Antibody mutations at the surface of the thioesterase YigI

The target is the medium/long-chain acyl-CoA thioesterase YigI: MSDFPIDNPFLESLGVRLTQWRDGYAELLMPIDASKLNRQGVLQGGAIATLLDAAAGYAGIFAASGAPARHAFTLSLTTNYLDKGLGESVTAKGFLERAGRSIFFSRGEAWVDGKLLIASAQGTFKYSRTT

The starting binder is an antibody Fv with VH and VL chains: VH: EVKLEESGGGLVQPGGSMKLSCVASRFDFEFFSMNWVRQSPEKGLEWVAQIKKKLSGNATHYAESVKGRFTISRDDSKSSVYLQMNNLRAEDTGIYYCTGYTFQNWGQGTLVTVSA VL: DIVMTQAAPSVPVTPGESVSISCRSSKSLKYKRGTYLLYWFLQRPGQSPQLLIYRASERFSGVPDRFSGSGSGTAFTLRISRVEAEDVGVYYCMQDLELPVTFGAGTKLELK

Predicted structure:
């Protein structure tokens, strides 16, 4: 089993795959295609931020076997763009840094082709009530 | 998950030609560069050729030992990469793998034997 | 071309012990932001190579944490703690800093 399901139509439309998911960590993969480039042929900052938001959020909502599913929404996300997104894919790594009862703090890293860190992020997320 | 399957290997005489194929499954193939890597007991693992993704103009690159004799190509509609090998030599004998742009997915390989 | 050297063609190990495998490059593998484009692969008997470590120290997906990579510049080490029988095979280092991509000659891990 290589991928986890993504129940998110927006992420699916971007071709995003959840390739790693465990307690406190998530890893997402997004191909860089023409639809994600700006006029200069470089990966759109908004696409990078979307991927970082998802990775950081998934890192905080992993539920152990037998535990209820958890969901969250973003309260804040701060992104630093460190280099141009030129390459074939972006891997976003999400790291849970601290979870409280109702909110959690995560950070993320976006890597092109596993070679170059192009962006980092930190964010605050709120667990939503389970439905 | 990504799966790669090479085919087209076999026995060929020196000076002969052969075309290898690699088919990818479940892969947005046109957005990724592909490589051929070969393996022999004498030389170990040796990178052979790369073809860049469509957005990079499908630019090609070759190891010096095969330049002018081998041609890498792709057909994105078939999720396939090819290696046309001409003027084959004994030192081209080995197992040929296709592998992705980050070398994380490898096929099972196809054996090429160049012998009189 | 960047020459990758694995000085030891084989390394004997007792199961449950730890082992280190060395790799040197003829040129620094430093890329932007202090990363090193050095990779480690395991090829088990009868199988294709499988990626273990990228960027010198990052474990690839699904690789057990008993595998770790370290090093910088031109000198790199793969460490395997608590060696298991399925770790037997040939370990290769590779650089992808510049074309041609080049591999070390391999280091065979042997149980004694």
């Amino acid at each position: 089993m290589s991928d986890f399901p993504i129940d998110n139509p927006f992420l699916e439309s971007l071709g995003v795959r959840l390739t790693q998911w465990r307690d406190g960590y998530a890893e997402l993969l997004m191909p860089i295609d023409a639809s994600k480039l700006n006029r200069q042929g470089v990966l759109q900052g908004g696409a990078i931020a979307t991927l970082l938001d998802a990775a950081a959020g998934y890192a905080g909502i992993f539920a152990a076997s037998g535990a209820p599913a958890r969901h969250a929404f973003t309260l804040s996300l701060t992104t630093n763009y460190l280099d141009k997104g030129l390459g074939e894919s972006v891997t976003a790594k999400g790291f849970l840094e601290r979870a409280g009862r109702s909110i959690f703090f995560s950070r993320g890293e976006a890597w092109v082709d596993g070679k170059l860190l192009i962006a980092s992020a930190q964010g605050t997320f709120k667990y939503s009530r389970t439905t | 998950e990504v799966k790669l399957e090479e085919s087209g290997g076999g026995l060929v005489q020196p000076g002969g030609s052969m075309k290898l194929s690699c088919v990818a499954s479940r892969f947005d193939f046109e957005f990724f560069s592909m490589n051929w890597v070969r393996q022999s007991p004498e030389k170990g693992l040796e990178w052979v050729a790369q073809i860049k993704k469509k957005l990079s103009g499908n630019a090609t690159h070759y190891a010096e030992s095969v330049k002018g004799r081998f041609t890498i190509s792709r057909d994105d509609s078939k999720s396939s990469v090819y290696l046309q090998m001409n003027n084959l030599r004994a030192e081209d004998t080995g197992i040929y793998y296709c592998t992705g742009y980050t070398f994380q997915n490898w096929g099972q390989g196809t054996l090429v034997t160049v012998s009189a | 071309d960047i020459v990758m050297t694995q000085a030891a063609p084989s390394v004997p190990v007792t199961p449950g012990e730890s082992v280190s495998i060395s790799c040197r490059s003829s040129k620094s593998l430093k890329y932007k932001r202090g990363t090193y484009l050095l990779y480690w692969f395991l090829q088990r008997p009868g199988q294709s190579p499988q990626l273990l470590i990228y960027r010198a120290s990052e474990r690839f997906s699904g690789v057990p944490d008993r595998f770790s990579g370290s090093g910088s510049g031109t000198a790199f080490t793969l460490r395997i703690s608590r060696v298991e029988a399925e770790d037997v095979g040939v370990y290769y280092c590779m650089q992808d800093l510049e074309l041609p991509v080049t591999f070390g000659a391999g280091t065979k891990l042997e149980l004694k």

Residues are numbered sequentially along each chain, and those of the binder are marked VH or VL. The site spans several strands and loops of the target. VH sits mainly over target Pro31 to Ala34 and Gly87 to Ser89, while VL faces Leu82, Asp83, Lys93 and the stretch from Trp111 to Leu116. Every structure and every effect on binding described here is computed, not measured. Each step is compared with the running best, which at first is the starting binder.

1. VH Arg26 in CDR-H1 grazes target Arg17, and VL Tyr39 in CDR-L1 lies just within reach of target Lys115. Were the binder to carry VH Arg26→Ser and VL Tyr39→His, how would it fare against the running best? It is predicted to bind far worse, and the pair is dropped. The variant cannot be placed reliably on the target. Such faint original contacts do not explain the loss. Either residue might help shape the binding loops, but their effects cannot be separated here.

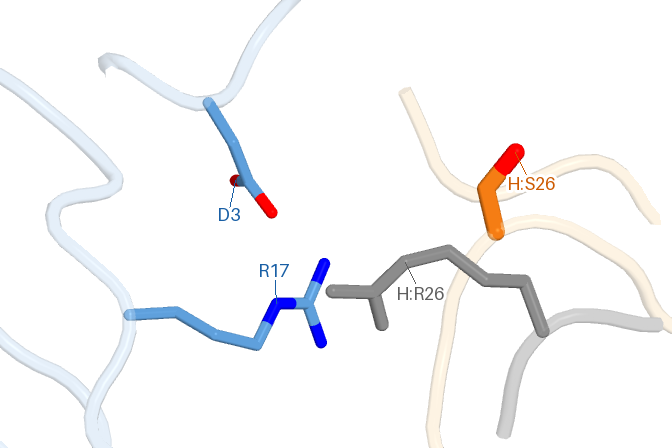
VH Arg26→Ser is shown near target Asp3 and Arg17, with the old side chain gray, the new one orange and target residues blue, as in all the close-ups. Each close-up shows one of several predicted models, with close polar atoms joined by dashes; the text counts only contacts that most of the models share.

2. VL Arg55 in CDR-L2 rests against target Trp111, Gly114 and Lys115 and hydrogen-bonds to the Gly114 backbone. It also sits close to the like charge of target Lys93. Is VL Arg55→Asp a neutral change as far as binding goes? No, it is predicted to be very detrimental, so the arginine stays. No dependable binding arrangement emerges. An acid could in principle pair with Lys93, but aspartate is short and has no side-chain hydrogen-bond donor. The arginine's contacts probably outweigh any repulsion it suffers.

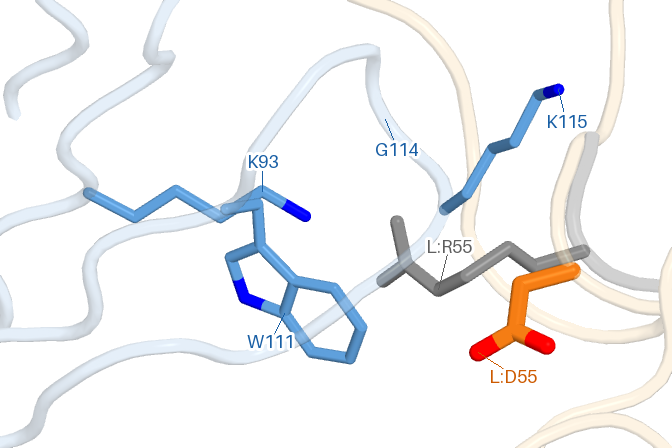
VL Arg55→Asp is shown with target Lys93, Trp111, Gly114 and Lys115.

3. Neither VH Glu30 in CDR-H1 nor VH Asn58 in CDR-H2 keeps a consistent contact with the target. Are VH Glu30→Lys and VH Asn58→Tyr mutations one would regret ordering? No, predicted binding improves, and this variant becomes the running best. The new side chains make no lasting contact either. Elsewhere, VH Leu55 now touches target Leu37, and VH Glu1 leaves target Ser2. The contacts offer no clear explanation. A more positive VH may suit a patch containing target Asp33 and Glu88, or the loops may settle differently, but neither mutation can be credited alone.

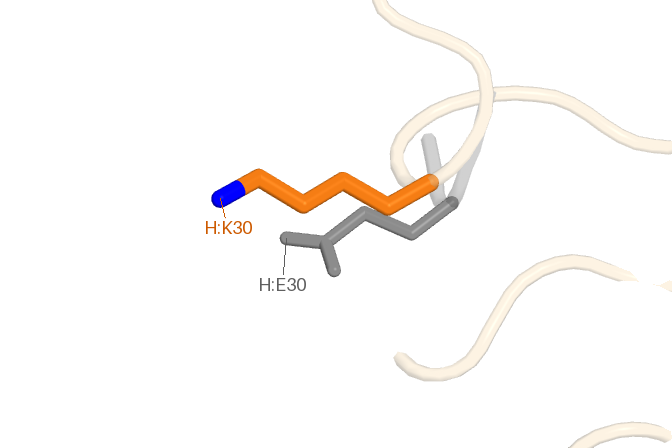
VH Glu30→Lys is shown with no target residue close enough to be drawn.

4. VL Arg55 still lies against target Trp111, Gly114 and Lys115, donating a hydrogen bond to the Gly114 backbone, with Lys93 nearby. If VL Arg55→Asn were adopted, would it be worth keeping? No, predicted binding declines, and it is set aside. Asparagine keeps the hydrogen bond and removes the like-charge pairing, but it gives up the close fit against the target. VL Arg33 gains a hydrogen bond to the backbone of target Leu82. The bond to Gly114 thus seems insufficient without a side chain large enough to cover the surrounding surface.

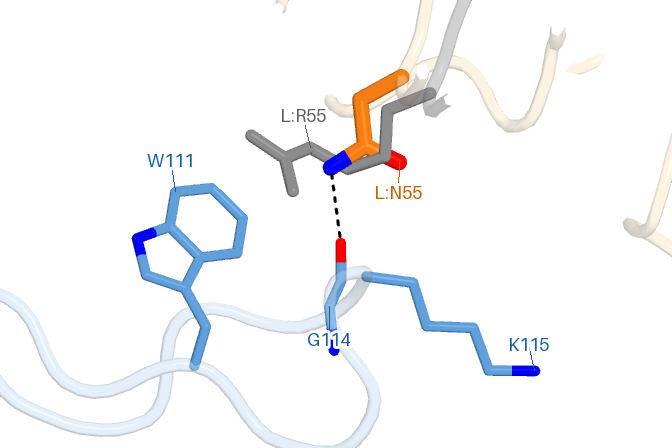
VL Arg55→Asn is shown with target Trp111, Gly114 and Lys115.

5. VL Tyr31 and VL Leu37, both in CDR-L1, press against target Lys115. How would a binder with VL Tyr31→Met and VL Leu37→Phe compare with the running best? Its predicted binding is much worse, and neither mutation is retained. The modelled complex is too uncertain to assign new contacts. Both replacements are hydrophobic, which would ordinarily suit the hydrocarbon stem of a lysine, so shape may be the problem. Methionine lacks the flat ring of tyrosine and phenylalanine is bulkier than leucine, though either change could be responsible.

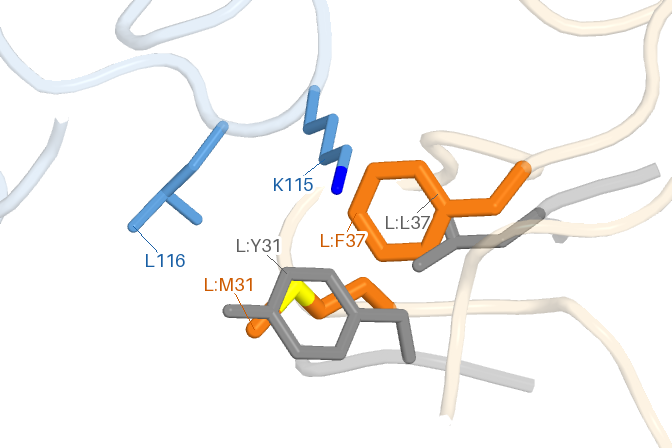
VL Tyr31→Met and VL Leu37→Phe are shown with target Lys115 and Leu116.

6. VH Tyr101 in CDR-H3 lies against target Glu88 and Asp113, while the framework residue VL Tyr54 hydrogen-bonds to target Lys93. Are VH Tyr101→Phe and VL Tyr54→Thr neutral for binding? No, together they are predicted to do substantial harm, and both are discarded. Phenylalanine retains the contacts with Glu88 and Asp113, but threonine no longer engages the target. VH Phe32 also loses touch with Glu88, although new hydrogen bonds involving backbone atoms appear at target Leu82, Glu88 and Lys115. The lost bond to Lys93 is a plausible cause, but the missing hydroxyl at VH position 101 may contribute.

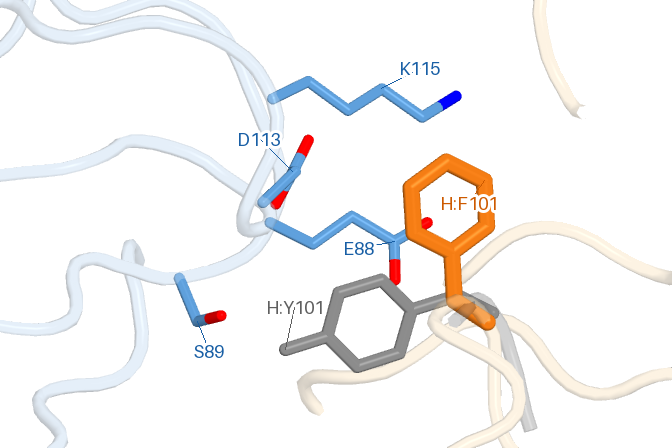
VH Tyr101→Phe is shown with target Glu88, Ser89, Asp113 and Lys115.

7. VL Leu37 offers a nonpolar surface to the side of target Lys115. Is VL Leu37→Glu a mutation one would regret ordering? Probably, since predicted binding gets far worse, and the leucine is kept. The variant finds no convincing position on the target. A nearby lysine does not guarantee a useful salt bridge. Leucine probably meets the hydrocarbon part of Lys115, where a carboxylate would be costly to bury, and VL Asp96 already pairs with the charged tip.

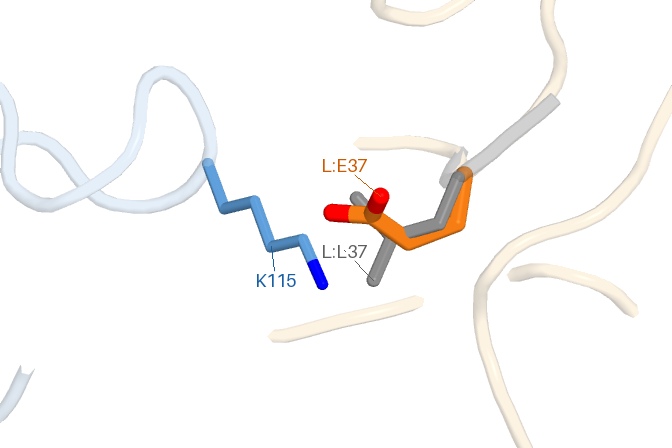
VL Leu37→Glu is shown with target Lys115.

8. VL Asp96 in CDR-L3 forms a salt bridge with target Lys115, which VL Tyr39 only brushes. If VL Tyr39→Ser and VL Asp96→Asn were adopted, would they be worth keeping? No, predicted binding falls sharply, and the running best stands. Serine makes no regular contact, and the salt bridge gives way to a backbone hydrogen bond between VL Asn96 and Lys115. VL Arg33 again bonds to the backbone of target Leu82. Losing the charge pair is a likely cause. However, VL Tyr39 was also replaced in step 1, so a supporting role for its ring remains possible.

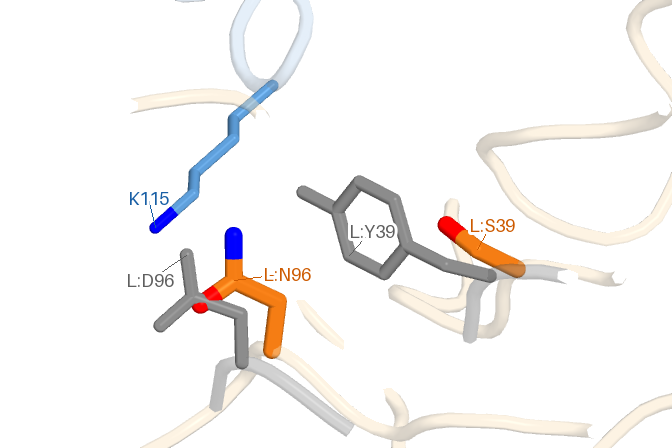
VL Asp96→Asn and VL Tyr39→Ser are shown with target Lys115.

9. VH Tyr101 sets its ring against target Glu88 and Asp113. Were the binder to carry VH Tyr101→Trp, how would it fare? It is predicted to be about on par with the running best, so the tyrosine remains. Tryptophan lies against target Glu88 and Ser89 and hydrogen-bonds to Ser89 and Asp113. The position seems to have room for a larger aromatic side chain with a polar group. The added hydrogen bonds bring no clear gain, perhaps because they only replace bonds to water.

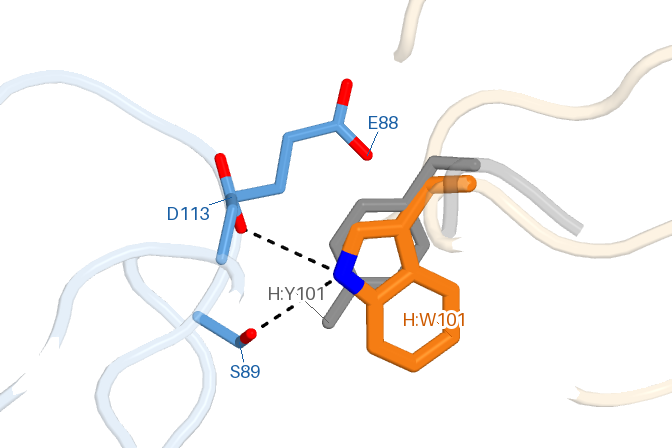
VH Tyr101→Trp is shown with target Glu88, Ser89 and Asp113.

10. VH Lys53 in CDR-H2 runs alongside target Glu88 and hydrogen-bonds to the backbone of target Ile32 and Gly87. Is VH Lys53→Met a neutral change? No, it is predicted to be detrimental and is not carried forward. Methionine preserves the contact with Glu88 but loses the backbone hydrogen bonds, and the return of the bond from VL Arg33 to target Leu82 does not make up for them. Since methionine is roughly as long as lysine, the loss points to the charged, hydrogen-donating tip.

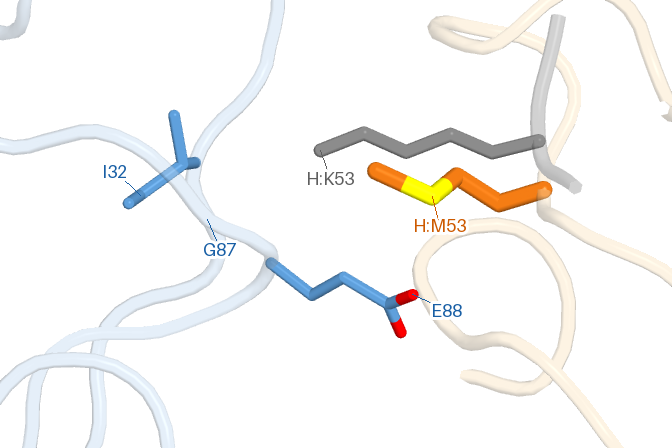
VH Lys53→Met is shown with target Ile32, Gly87 and Glu88.

11. The amino group of VH Lys53 meets the backbone of target Ile32 and Gly87, with its stem beside Glu88. Would one regret ordering VH Lys53→Glu? Probably, because predicted binding becomes much worse, and the mutation is rejected. No trustworthy complex is obtained. Glutamate cannot donate hydrogen bonds to backbone carbonyls, and it would put a negative charge next to those oxygens and Glu88. That could explain why it fares worse than uncharged methionine.

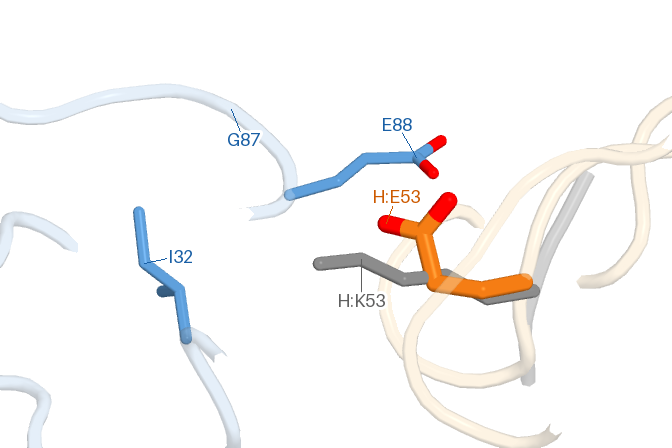
VH Lys53→Glu is shown laid onto the earlier design's pose, with target Ile32, Gly87 and Glu88.

12. VL Arg55 covers target Trp111, Gly114 and Lys115 and bonds to the Gly114 backbone, close to Lys93. If VL Arg55→Lys were adopted, would it be worth keeping? No, predicted binding declines steeply, and arginine stays in place. The variant has no well-defined placement on the target. Positive charge and length are apparently not enough. Arginine's flat guanidinium group can both lie against a tryptophan and donate hydrogen bonds. Asparagine has a smaller flat donor group and no charge to repel Lys93, which may be why it loses less than lysine.

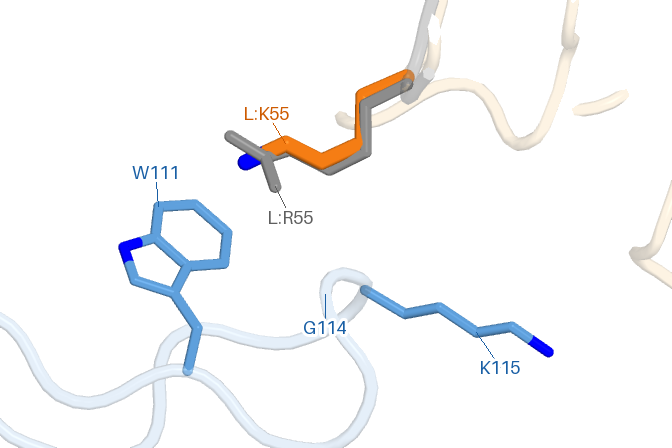
VL Arg55→Lys is shown with target Trp111, Gly114 and Lys115.

13. VH Phe31 in CDR-H1 sits against target Pro31 and Asp33, and VL Asp96 pairs with target Lys115. How would a binder with VH Phe31→Arg and VL Asp96→Phe compare with the running best? It is expected to bind far less well, and both mutations are dropped. Its position on the target is too uncertain to read contacts from. The pair removes an aromatic ring from beside a proline and an acid from beside a lysine. Either loss could matter, and as in step 8, the role of VL Asp96 is not isolated.

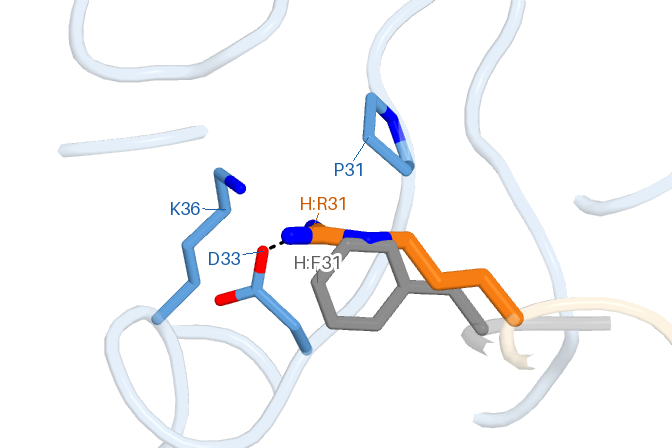
VH Phe31→Arg is shown with target Pro31, Asp33 and Lys36.

14. VH Ser33 in CDR-H1 hydrogen-bonds to target Glu88 through both its backbone and its hydroxyl. Is VH Ser33→Gly neutral as far as binding goes? No, predicted binding is worse, so the serine is retained. Glycine keeps only the backbone bond. Elsewhere, VL Arg33 bonds to the backbone of target Leu82 and VL Asp96 draws closer to target Lys115. The hydroxyl probably helps hold Glu88, although glycine may also loosen the loop.

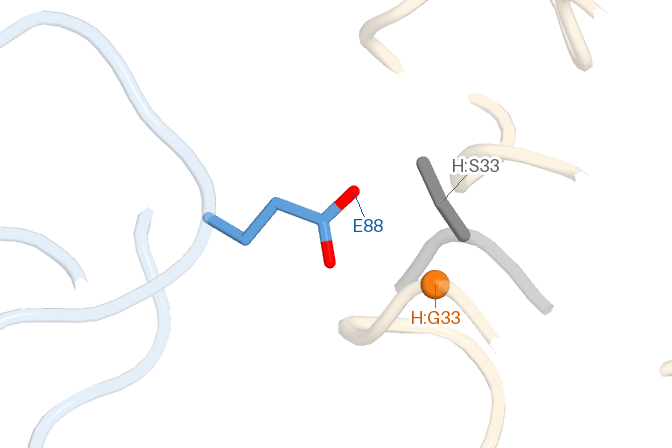
VH Ser33→Gly is shown with target Glu88.

15. VH Lys53 reaches past target Glu88 to bond with the backbone of Ile32 and Gly87. Is VH Lys53→Arg a mutation one would regret ordering? No, it improves predicted binding and gives a new running best. Arginine keeps the same backbone partners and still lies against Glu88, while VH Leu55 loses its contact with target Leu37. The contacts alone do not account for the gain. The broader guanidinium group may bridge the carbonyls with better geometry, which fits the preference for a positive donor suggested by methionine and glutamate.

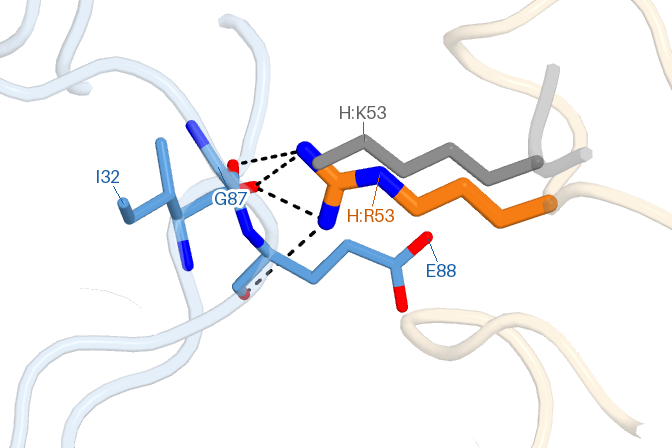
VH Lys53→Arg is shown with target Ile32, Gly87 and Glu88.

The best design overall carries VH Glu30→Lys, VH Asn58→Tyr and VH Lys53→Arg, with VL unchanged. It is predicted to bind far better than the starting binder, though its modelled interface is only moderately certain.

Its sequence is: VH: EVKLEESGGGLVQPGGSMKLSCVASRFDFKFFSMNWVRQSPEKGLEWVAQIKRKLSGYATHYAESVKGRFTISRDDSKSSVYLQMNNLRAEDTGIYYCTGYTFQNWGQGTLVTVSA VL: DIVMTQAAPSVPVTPGESVSISCRSSKSLKYKRGTYLLYWFLQRPGQSPQLLIYRASERFSGVPDRFSGSGSGTAFTLRISRVEAEDVGVYYCMQDLELPVTFGAGTKLELK

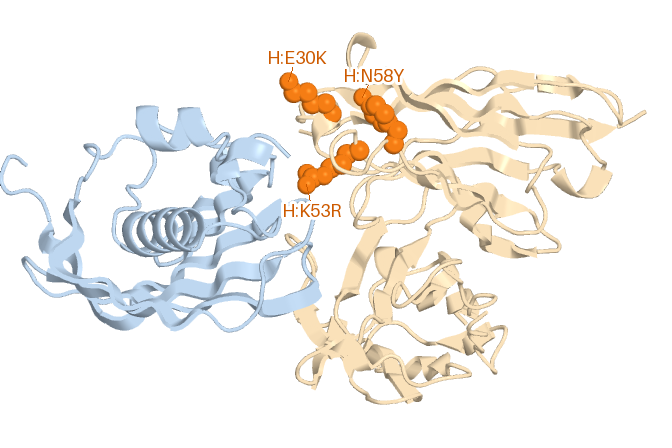
The whole final complex is shown with the target pale blue, the binder pale orange and the side chains that differ from the start as orange spheres.

Around target Glu88, the predictions favor hydrogen-bond donors. VH position 53 does best with a long, positive side chain that reaches the backbone of target Ile32 and Gly87, with arginine ahead of lysine. VH position 33 benefits from the serine hydroxyl, and VH position 101 accepts tyrosine or tryptophan. VH Lys30 and VH Tyr58 are favored as a pair, despite making no steady contact.

Around target Trp111 and Lys115, the predictions favor arginine at VL position 55 and the nonpolar leucine at VL position 37. Evidence from paired mutations, which is less certain, supports keeping VL Asp96 for its salt bridge, VL Tyr31 and VL Tyr39 near Lys115, VL Tyr54 for target Lys93, and VH Phe31 against target Pro31. The predictions argue against acids at VH position 53 and VL positions 37 and 55, and against treating lysine and arginine as interchangeable. On this surface, a side chain's shape and hydrogen bonds appear to count as much as its charge.